Q: The target is the CBS domain-containing protein YhcV from Bacillus subtilis: MSSVKDTMTTQVATVSPNQTIQEAASLMKQHNVGAIPVVEQGVLKGMLTDRDIALRTTAQGRDGQTPVSEVMSTELVSGNPNMSLEDASQLMAQHQIRRLPIVDQNNLVGIVALGDLAVNQMSNESAGSALTNISHQNIH

The starting binder is a nanobody: QLQLVESGGGLVQAGGSLRLSCTASGSTYAMGWFRQGPGKEREFVAVINIEKNKAYYVDSVKGRFTISRDNAKNTLYLQMNSLKSEDTAVYYCAAILSSGDLRLYWGKGTRVTVSS

Backbone model:
């Protein structure tokens, strides 16, 4: 069975807490992502989303020079490298997130996107699926 | 409940082309194509991430097959060029319906026969 370690992206675009939301938004645009981990000296400190920026700057009259630390979400949901893909998918569904930061001893080591889990599931489907579909209809 | 309806299969000479279609009756997160050749296990062919519109292929079809989607018609396509006899198979459309459930939902398949 595949684990998060085998599927996660390890070259992760991040920002620091003292960078600006303008810099963070530029990285979101460059990498076509709606959420970026906030990291200081390798340690995951928070997540910054395009929703966080919209809600906490536009509504409060803040500008693009606002530090990431003032806007980011600090209530973290993260996974670990040995977590199964099913567990990661369930955790992401439970918290309604599309990108799950992966930490090892508080250090950010990767990120998993929900679409990548779906692609991984399809690309790893085997010939047993036809027989498995029949067996799944016979519930214990 | 999702329905996946494939079409476009048929008989074609080696080196020819076919375009397969799969219409989904509801929203999907990912869609893809699989195939099962004579005496073989079902194998992955191609998948598209619906949100990112990004495609992935098994190595044996790269450069020859193109997966694409028409969002307005909720239809998945597989353009198959430079067909070889080893591409002969029943081609199945597959989809994943929700973010919390990675189970595959299958169409009934469409037969492709590539003659020498």
């Amino acid at each position: 069975m595949s684990s998060v370690k085998d599927t996660m992206t390890t070259q992760v675009a991040t920002v620091s807490p003292n960078q600006t939301i303008q810099e963070a938004a530029s990285l979101m645009k460059q990498h076509n992502v709606g959420a970026i981990p906030v990291v200081e000296q390798g340690v995951l400190k928070g997540m910054l989303t395009d929703r966080d920026i919209a809600l906490r700057t536009t509504a409060q009259g803040r500008d693009g020079q606002t530090p990431v630390s003032e806007v980011m979400s600090t209530e973290l949901v993260s996974g670990n490298p040995n977590m199964s893909l099913e567990d990661a998918s369930q955790l992401m569904a439970q918290h309604q997130i599309r990108r799950l930061p992966i930490v090892d001893q508080n250090n950010l080591v990767g990120i998993v996107a929900l679409g990548d889990l779906a692609v991984n599931q399809m690309s790893n489907e085997s010939a047993g699926s036809a027989l498995t579909n029949i067996s799944h209809q016979n519930i214990h | 409940q999702l329905q996946l309806v494939e079409s476009g299969g048929g008989l074609v000479q080696a080196g020819g082309s076919l375009r397969l279609s799969c219409t989904a009756s509801g929203s999907t997160y990912a869609m893809g194509w699989f195939r099962q050749g004579p005496g073989k296990e079902r194998e992955f062919v191609a998948v598209i991430n619906i949100e990112k519109n990004k495609a992935y292929y098994v190595d044996s079809v790269k450069g020859r097959f193109t997966i694409s989607r028409d969002n307005a018609k909720n239809t998945l396509y597989l353009q198959m060029n430079s067909l070889k006899s080893e591409d002969t198979a029943v081609y199945y459309c597959a989809a994943i319906l929700s973010s919390g459930d990675l189970r595959l939902y299958w169409g009934k398949g469409t037969r492709v026969t590539v003659s020498s």

Which part of the target is in question?

A: A mostly helical surface, running from Leu114 to Ser126 and taking in Ser89, Ala93 and nearby loops. It mixes hydrophobic side chains with charged ones. Numbering is sequential along each chain, with no antibody scheme. All structures and binding effects here are computed rather than measured.

Q: Is the Y29L candidate a weaker or stronger partner for the target?

A: Far stronger, by prediction, and it becomes the reference, the best design so far. The start has no reliably modelled binding position, whereas Leu29 settles against target Leu114, Gly115 and Ala118. This nonpolar patch probably accommodates leucine more easily than a bulky tyrosine.

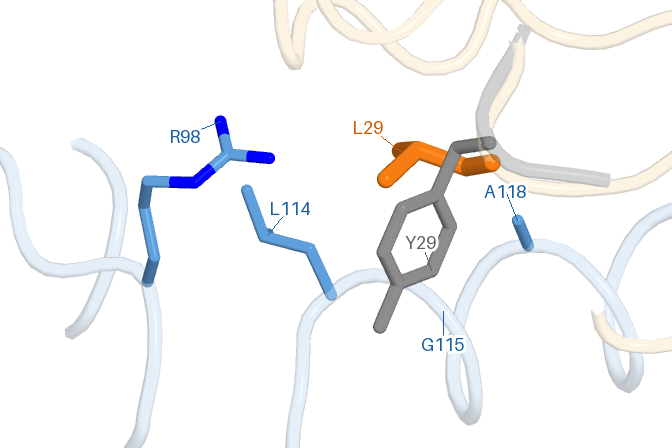
Y29L near target Leu114, Gly115 and Ala118, with the old binder laid onto the new pose, the old side chain gray, the new one orange and target residues blue. Here and below, any dashes link polar atoms that lie close in one sampled model; the description keeps to bonds found in a majority of the models.

Q: Is R103L likely to strengthen binding?

A: No, it is predicted to be neutral, so the reference stays. Arg103 only grazes target Gln137, while Leu103 rests on target His136. The binder shifts and gives up packing on target Glu125 and Ile134, which may offset the gain.

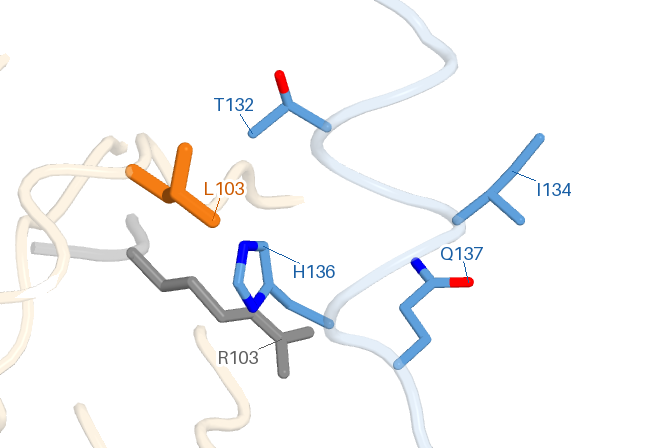
R103L near target Ile134, His136 and Gln137.

Q: Is binding preserved in the N49W candidate?

A: No, predicted binding falls sharply. Asn49 hydrogen-bonds to target Asp116 and touches target Val119, but with tryptophan no convincing complex emerges. The double ring is probably too large for this spot.

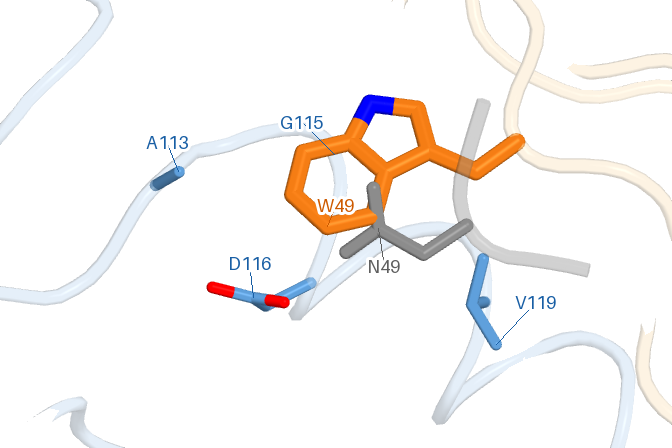
N49W near target Gly115, Asp116 and Val119.

Q: What does L29T do to affinity?

A: It leaves computed affinity about where it is. Threonine keeps the contact with target Leu114 but loses Gly115 and Ala118, while binder Asn49 picks up target Gly115. A smaller side chain seems acceptable, though the reference keeps leucine.

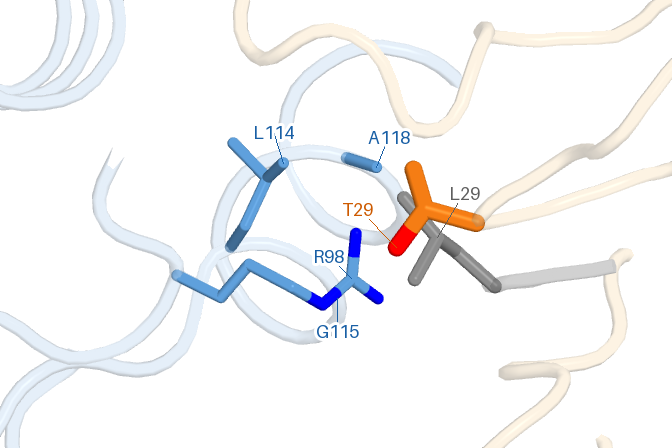
L29T near target Leu114, Gly115 and Ala118.

Q: How does A30V stack up against the reference?

A: Roughly level in predicted binding. Ala30 touches target Ala118, and valine also reaches Met122. The binder moves, however, and its Val47 leaves target Val119, so contacts appear to be traded with no net benefit.

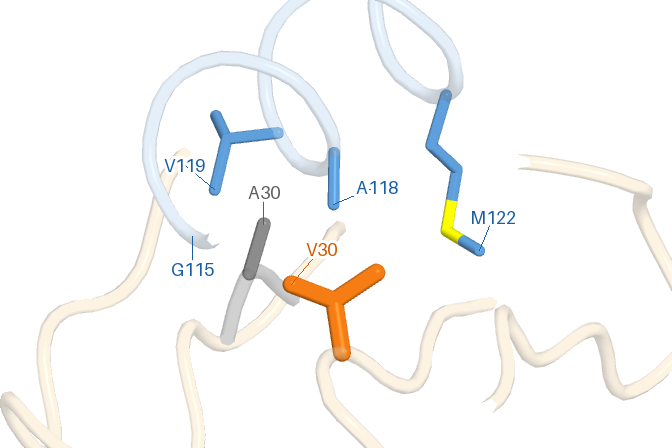
A30V near target Ala118 and Met122.

Q: Does N49D make a weaker or stronger partner?

A: Neither, the predictions suggest. Aspartate still touches target Val119, but the hydrogen bond to target Asp116 gives way to two negative charges close together. New packing elsewhere, including binder Ala30 on target Met122, may compensate for the repulsion.

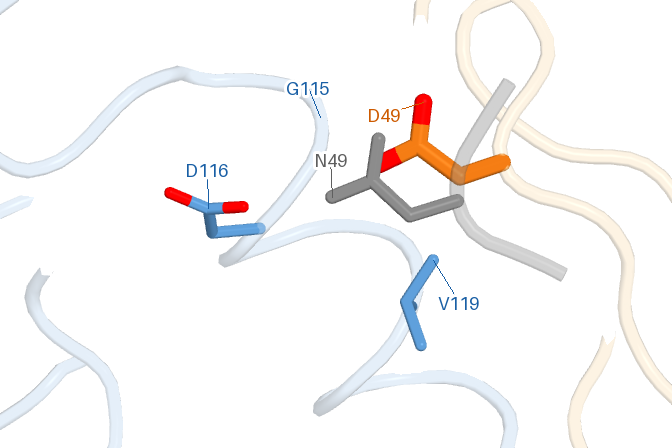
N49D near target Asp116 and Val119.

Q: Is Y56N likely to strengthen binding?

A: No, little change is expected. Tyr56 lies against target Val119, which the shorter asparagine scarcely reaches. Binder Ala30 now meets that valine, perhaps making the ring dispensable.

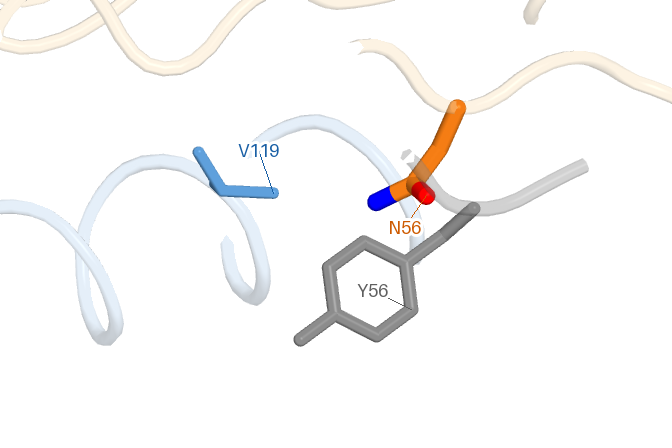
Y56N near target Val119.

Q: Is binding preserved with S98D?

A: Preserved and slightly improved, as modelled, so the reference becomes Y29L+S98D. Binder Ser98 makes a backbone hydrogen bond to target Arg98, whereas aspartate forms a salt bridge with it. Pairing opposite charges plausibly helps, although contacts elsewhere change too.

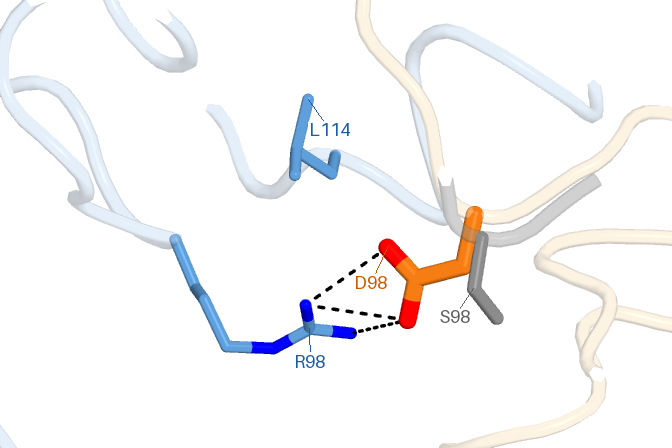
S98D near target Arg98 and Leu114, with the old binder laid onto the new pose.

Q: What does A30V do to affinity in this new reference?

A: Predicted affinity is again about the same. Valine adds target Met122 to alanine's contact with Ala118, but binder Asn49 loses its hold on target Asp116 and Val119. The gains and losses seem to cancel.

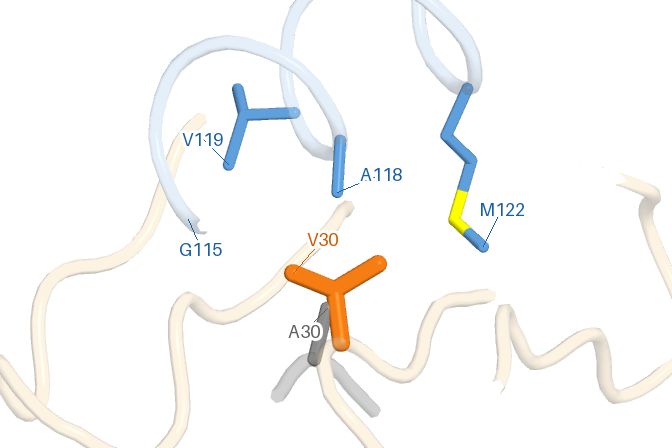
A30V near target Ala118, Val119 and Met122.

Q: How does L102M compare with the reference?

A: About even in computed binding. Leu102 nestles among target Leu85, Ser89, Leu117, Ala118 and Gln121. In a shifted pose, methionine keeps Leu117 and Ala118 and makes a backbone hydrogen bond to Gln121. Either hydrophobic side chain apparently covers this patch adequately.

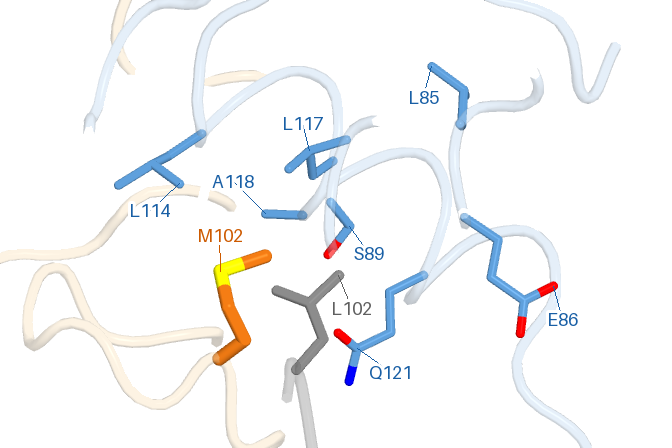
L102M near target Leu85, Leu117, Ala118 and Gln121.

Q: Is the V47L candidate a weaker or stronger partner?

A: Apparently neither, as modelled. Leucine retains valine's contacts with target Val119 and Met122 and adds Leu131. The binder repositions and its Phe44 leaves target Ser123, so the longer reach may come at a price.

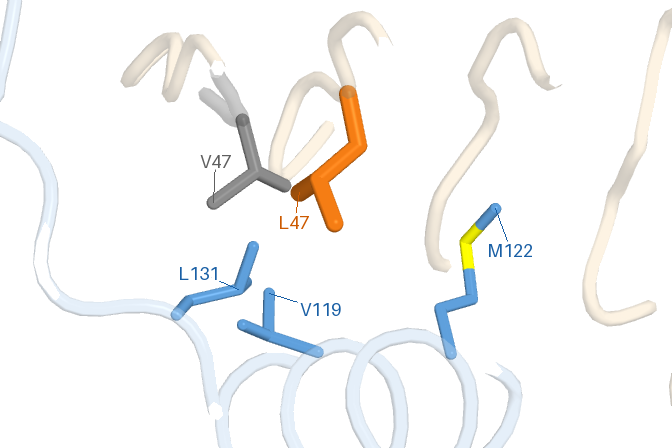
V47L near target Val119, Met122 and Leu131.

Q: Is G100V likely to strengthen binding?

A: Yes, it is predicted to, and the reference becomes Y29L+S98D+G100V. Gly100 offers a backbone hydrogen bond to target Ser89, while valine packs against target Ala93, Gln96 and Leu114, probably covering surface that glycine cannot. The pose shifts too, and binder Phe44, Lys52 and Leu102 gain hydrogen bonds to target Ser126, Thr9 and Gln121, respectively.

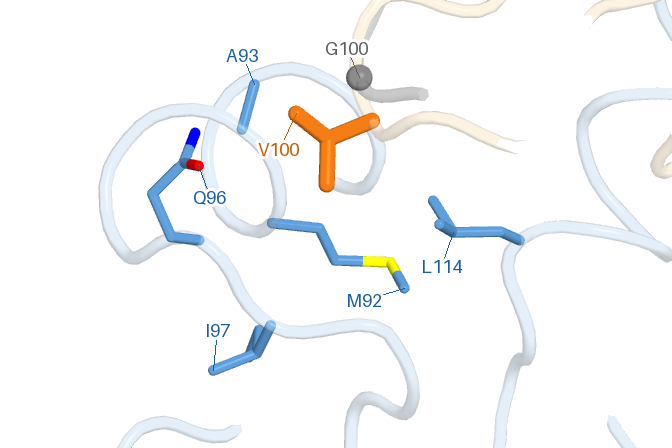
G100V near target Ala93, Gln96 and Leu114, with the old binder laid onto the new pose.

Q: Is binding preserved in the N49Q candidate?

A: No, predicted binding is reduced. In this reference Asn49 simply touches target Val119. Glutamine adds target Gly115 and a hydrogen bond to Asp116, yet binder Leu104 and Trp106 both lose target Glu125. Accommodating the longer side chain may disturb packing elsewhere.

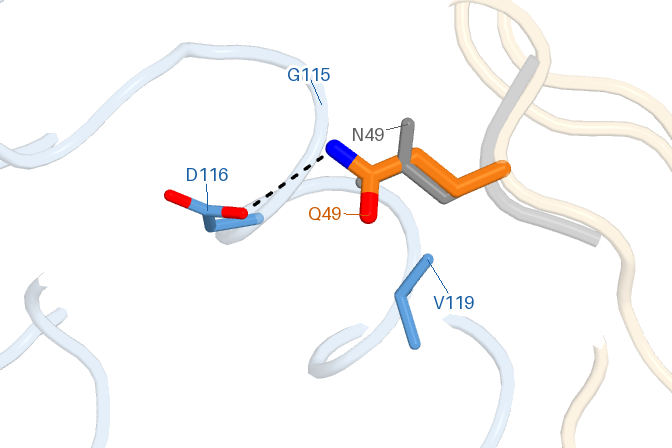
N49Q near target Gly115, Asp116 and Val119.

Q: What does N49L do to affinity?

A: It greatly reduces computed affinity. Leucine keeps target Val119 and adds Gly115, but binder Lys52 loses its bonds to target Thr9 and Asp116. A purely hydrophobic side chain may be a poor neighbor for that charged aspartate.

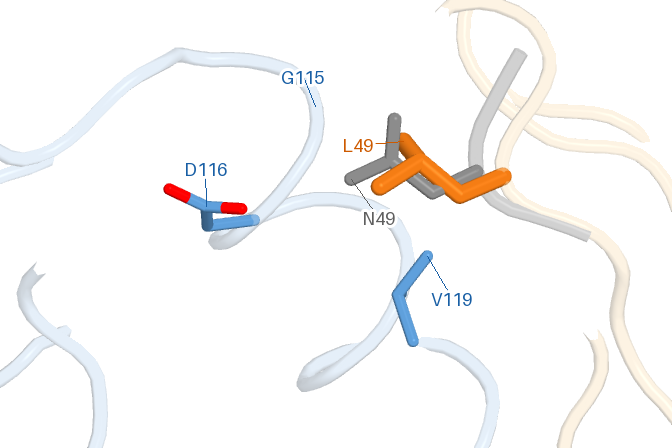
N49L near target Gly115, Asp116 and Val119.

Q: How does V47Y stack up against the reference?

A: Behind it in predicted binding. Val47 sits on target Val119 and Met122, whereas tyrosine meets Met122 and Ser123. The binder moves, breaking its hydrogen bonds from Phe44 to target Ser126 and from Lys52 to target Thr9. A space that accepts leucine seems too tight for this ring.

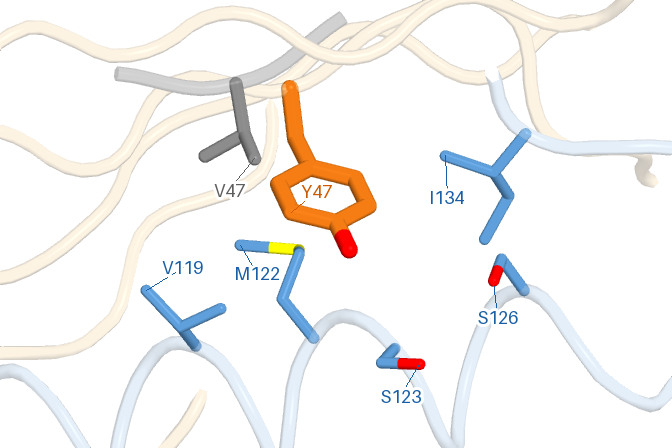
V47Y near target Val119, Met122 and Ser123.

Q: Does N49H make a weaker or stronger partner?

A: Neither, by prediction. Histidine keeps asparagine's contact with target Val119, adds Gly115 and hydrogen-bonds to both the backbone and side chain of Asp116, while binder Phe44 loses its bond to target Ser126. The position seems to tolerate fairly compact polar residues, without necessarily rewarding extra hydrogen bonds.

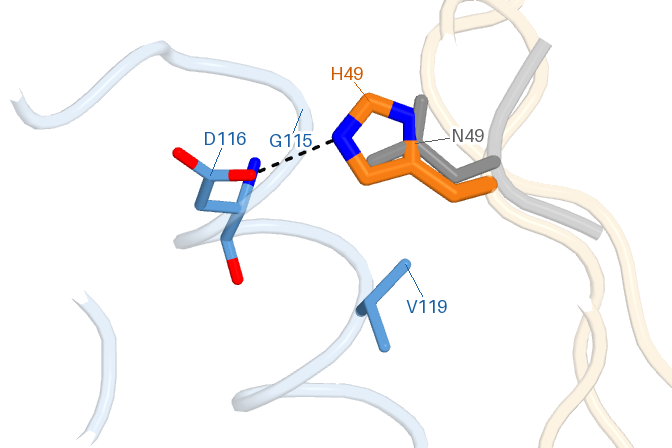
N49H near target Gly115, Asp116 and Val119.

Q: Is G32I likely to strengthen binding?

A: No, it is expected to weaken it severely. Binder Gly32 just brushes target Met122, and with isoleucine the binder cannot be placed reliably. There may be no room for a large side chain, either at the interface or within the nanobody itself.

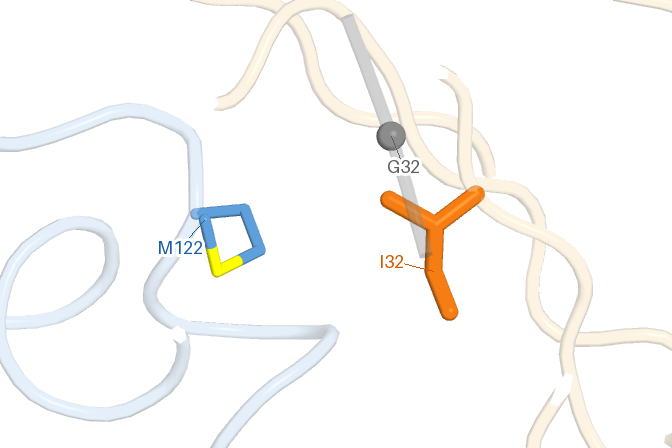
G32I near target Met122.

Q: Is binding preserved with K52Y?

A: No, modelled binding drops steeply. Lys52 hydrogen-bonds to target Thr9 and forms a salt bridge with target Asp116. Tyrosine does neither and only skims target His31, Val33 and Arg99. Losing those polar links is the likely cause.

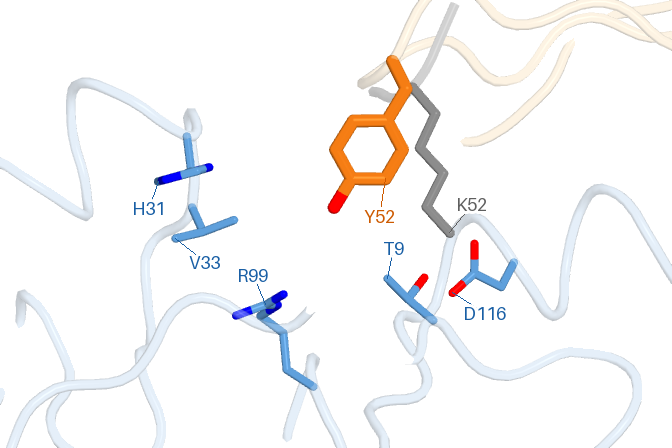
K52Y near target Thr9, His31, Val33, Arg99 and Asp116.

Q: What does L29I do to affinity?

A: It lowers predicted affinity. Both isomers touch target Leu114 and Ala118, and a backbone hydrogen bond to target Ser126 passes from binder Phe44 to Arg42. These contacts do not explain the decline.

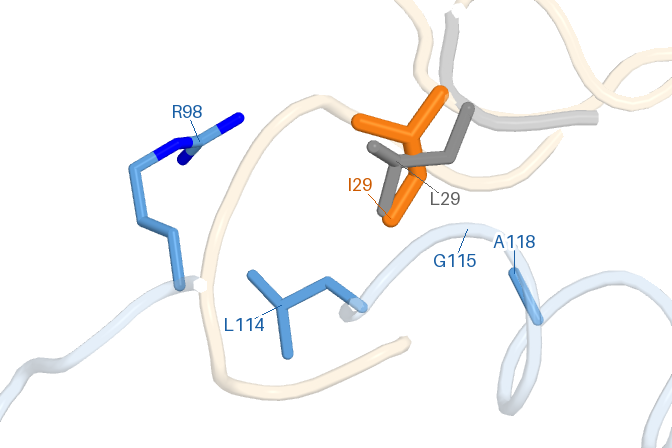
L29I near target Leu114, Gly115 and Ala118.

Q: Which candidate ranks best overall?

A: Y29L+S98D+G100V, which is predicted to bind far better than the start, with moderate confidence in its modelled interface. Its sequence is: QLQLVESGGGLVQAGGSLRLSCTASGSTLAMGWFRQGPGKEREFVAVINIEKNKAYYVDSVKGRFTISRDNAKNTLYLQMNSLKSEDTAVYYCAAILDSVDLRLYWGKGTRVTVSS

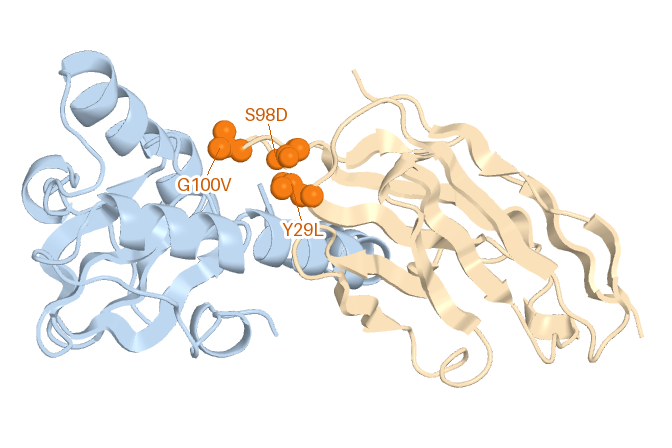
The whole final complex, with the target pale blue, the binder pale orange and the Y29L+S98D+G100V side chains as orange spheres.

Q: What does this target want from a binder?

A: The predictions favor hydrophobic cover along the target helix bearing Leu114, Leu117, Ala118, Val119 and Met122. Moderately sized binder side chains suit it: leucine at 29, where threonine is also tolerated, valine at 100, valine or leucine at 47, and leucine or methionine at 102. Binder Phe34, Phe44, Ile96, Leu104 and Trp106 extend the modelled interface, though no edit tests them.

Around that patch, they favor complementary charges, with binder Lys52 facing target Asp116 and, for a slight gain, binder Asp98 facing target Arg98. Binder position 49 does best with a compact polar residue, and position 32 fares far better as glycine than as isoleucine.

They also argue against tyrosine at binder positions 29, 47 and 52, isoleucine at 29, and tryptophan, leucine or glutamine at 49. Extra contacts at an edited position often bring no predicted gain, so each edit is best judged across the whole interface.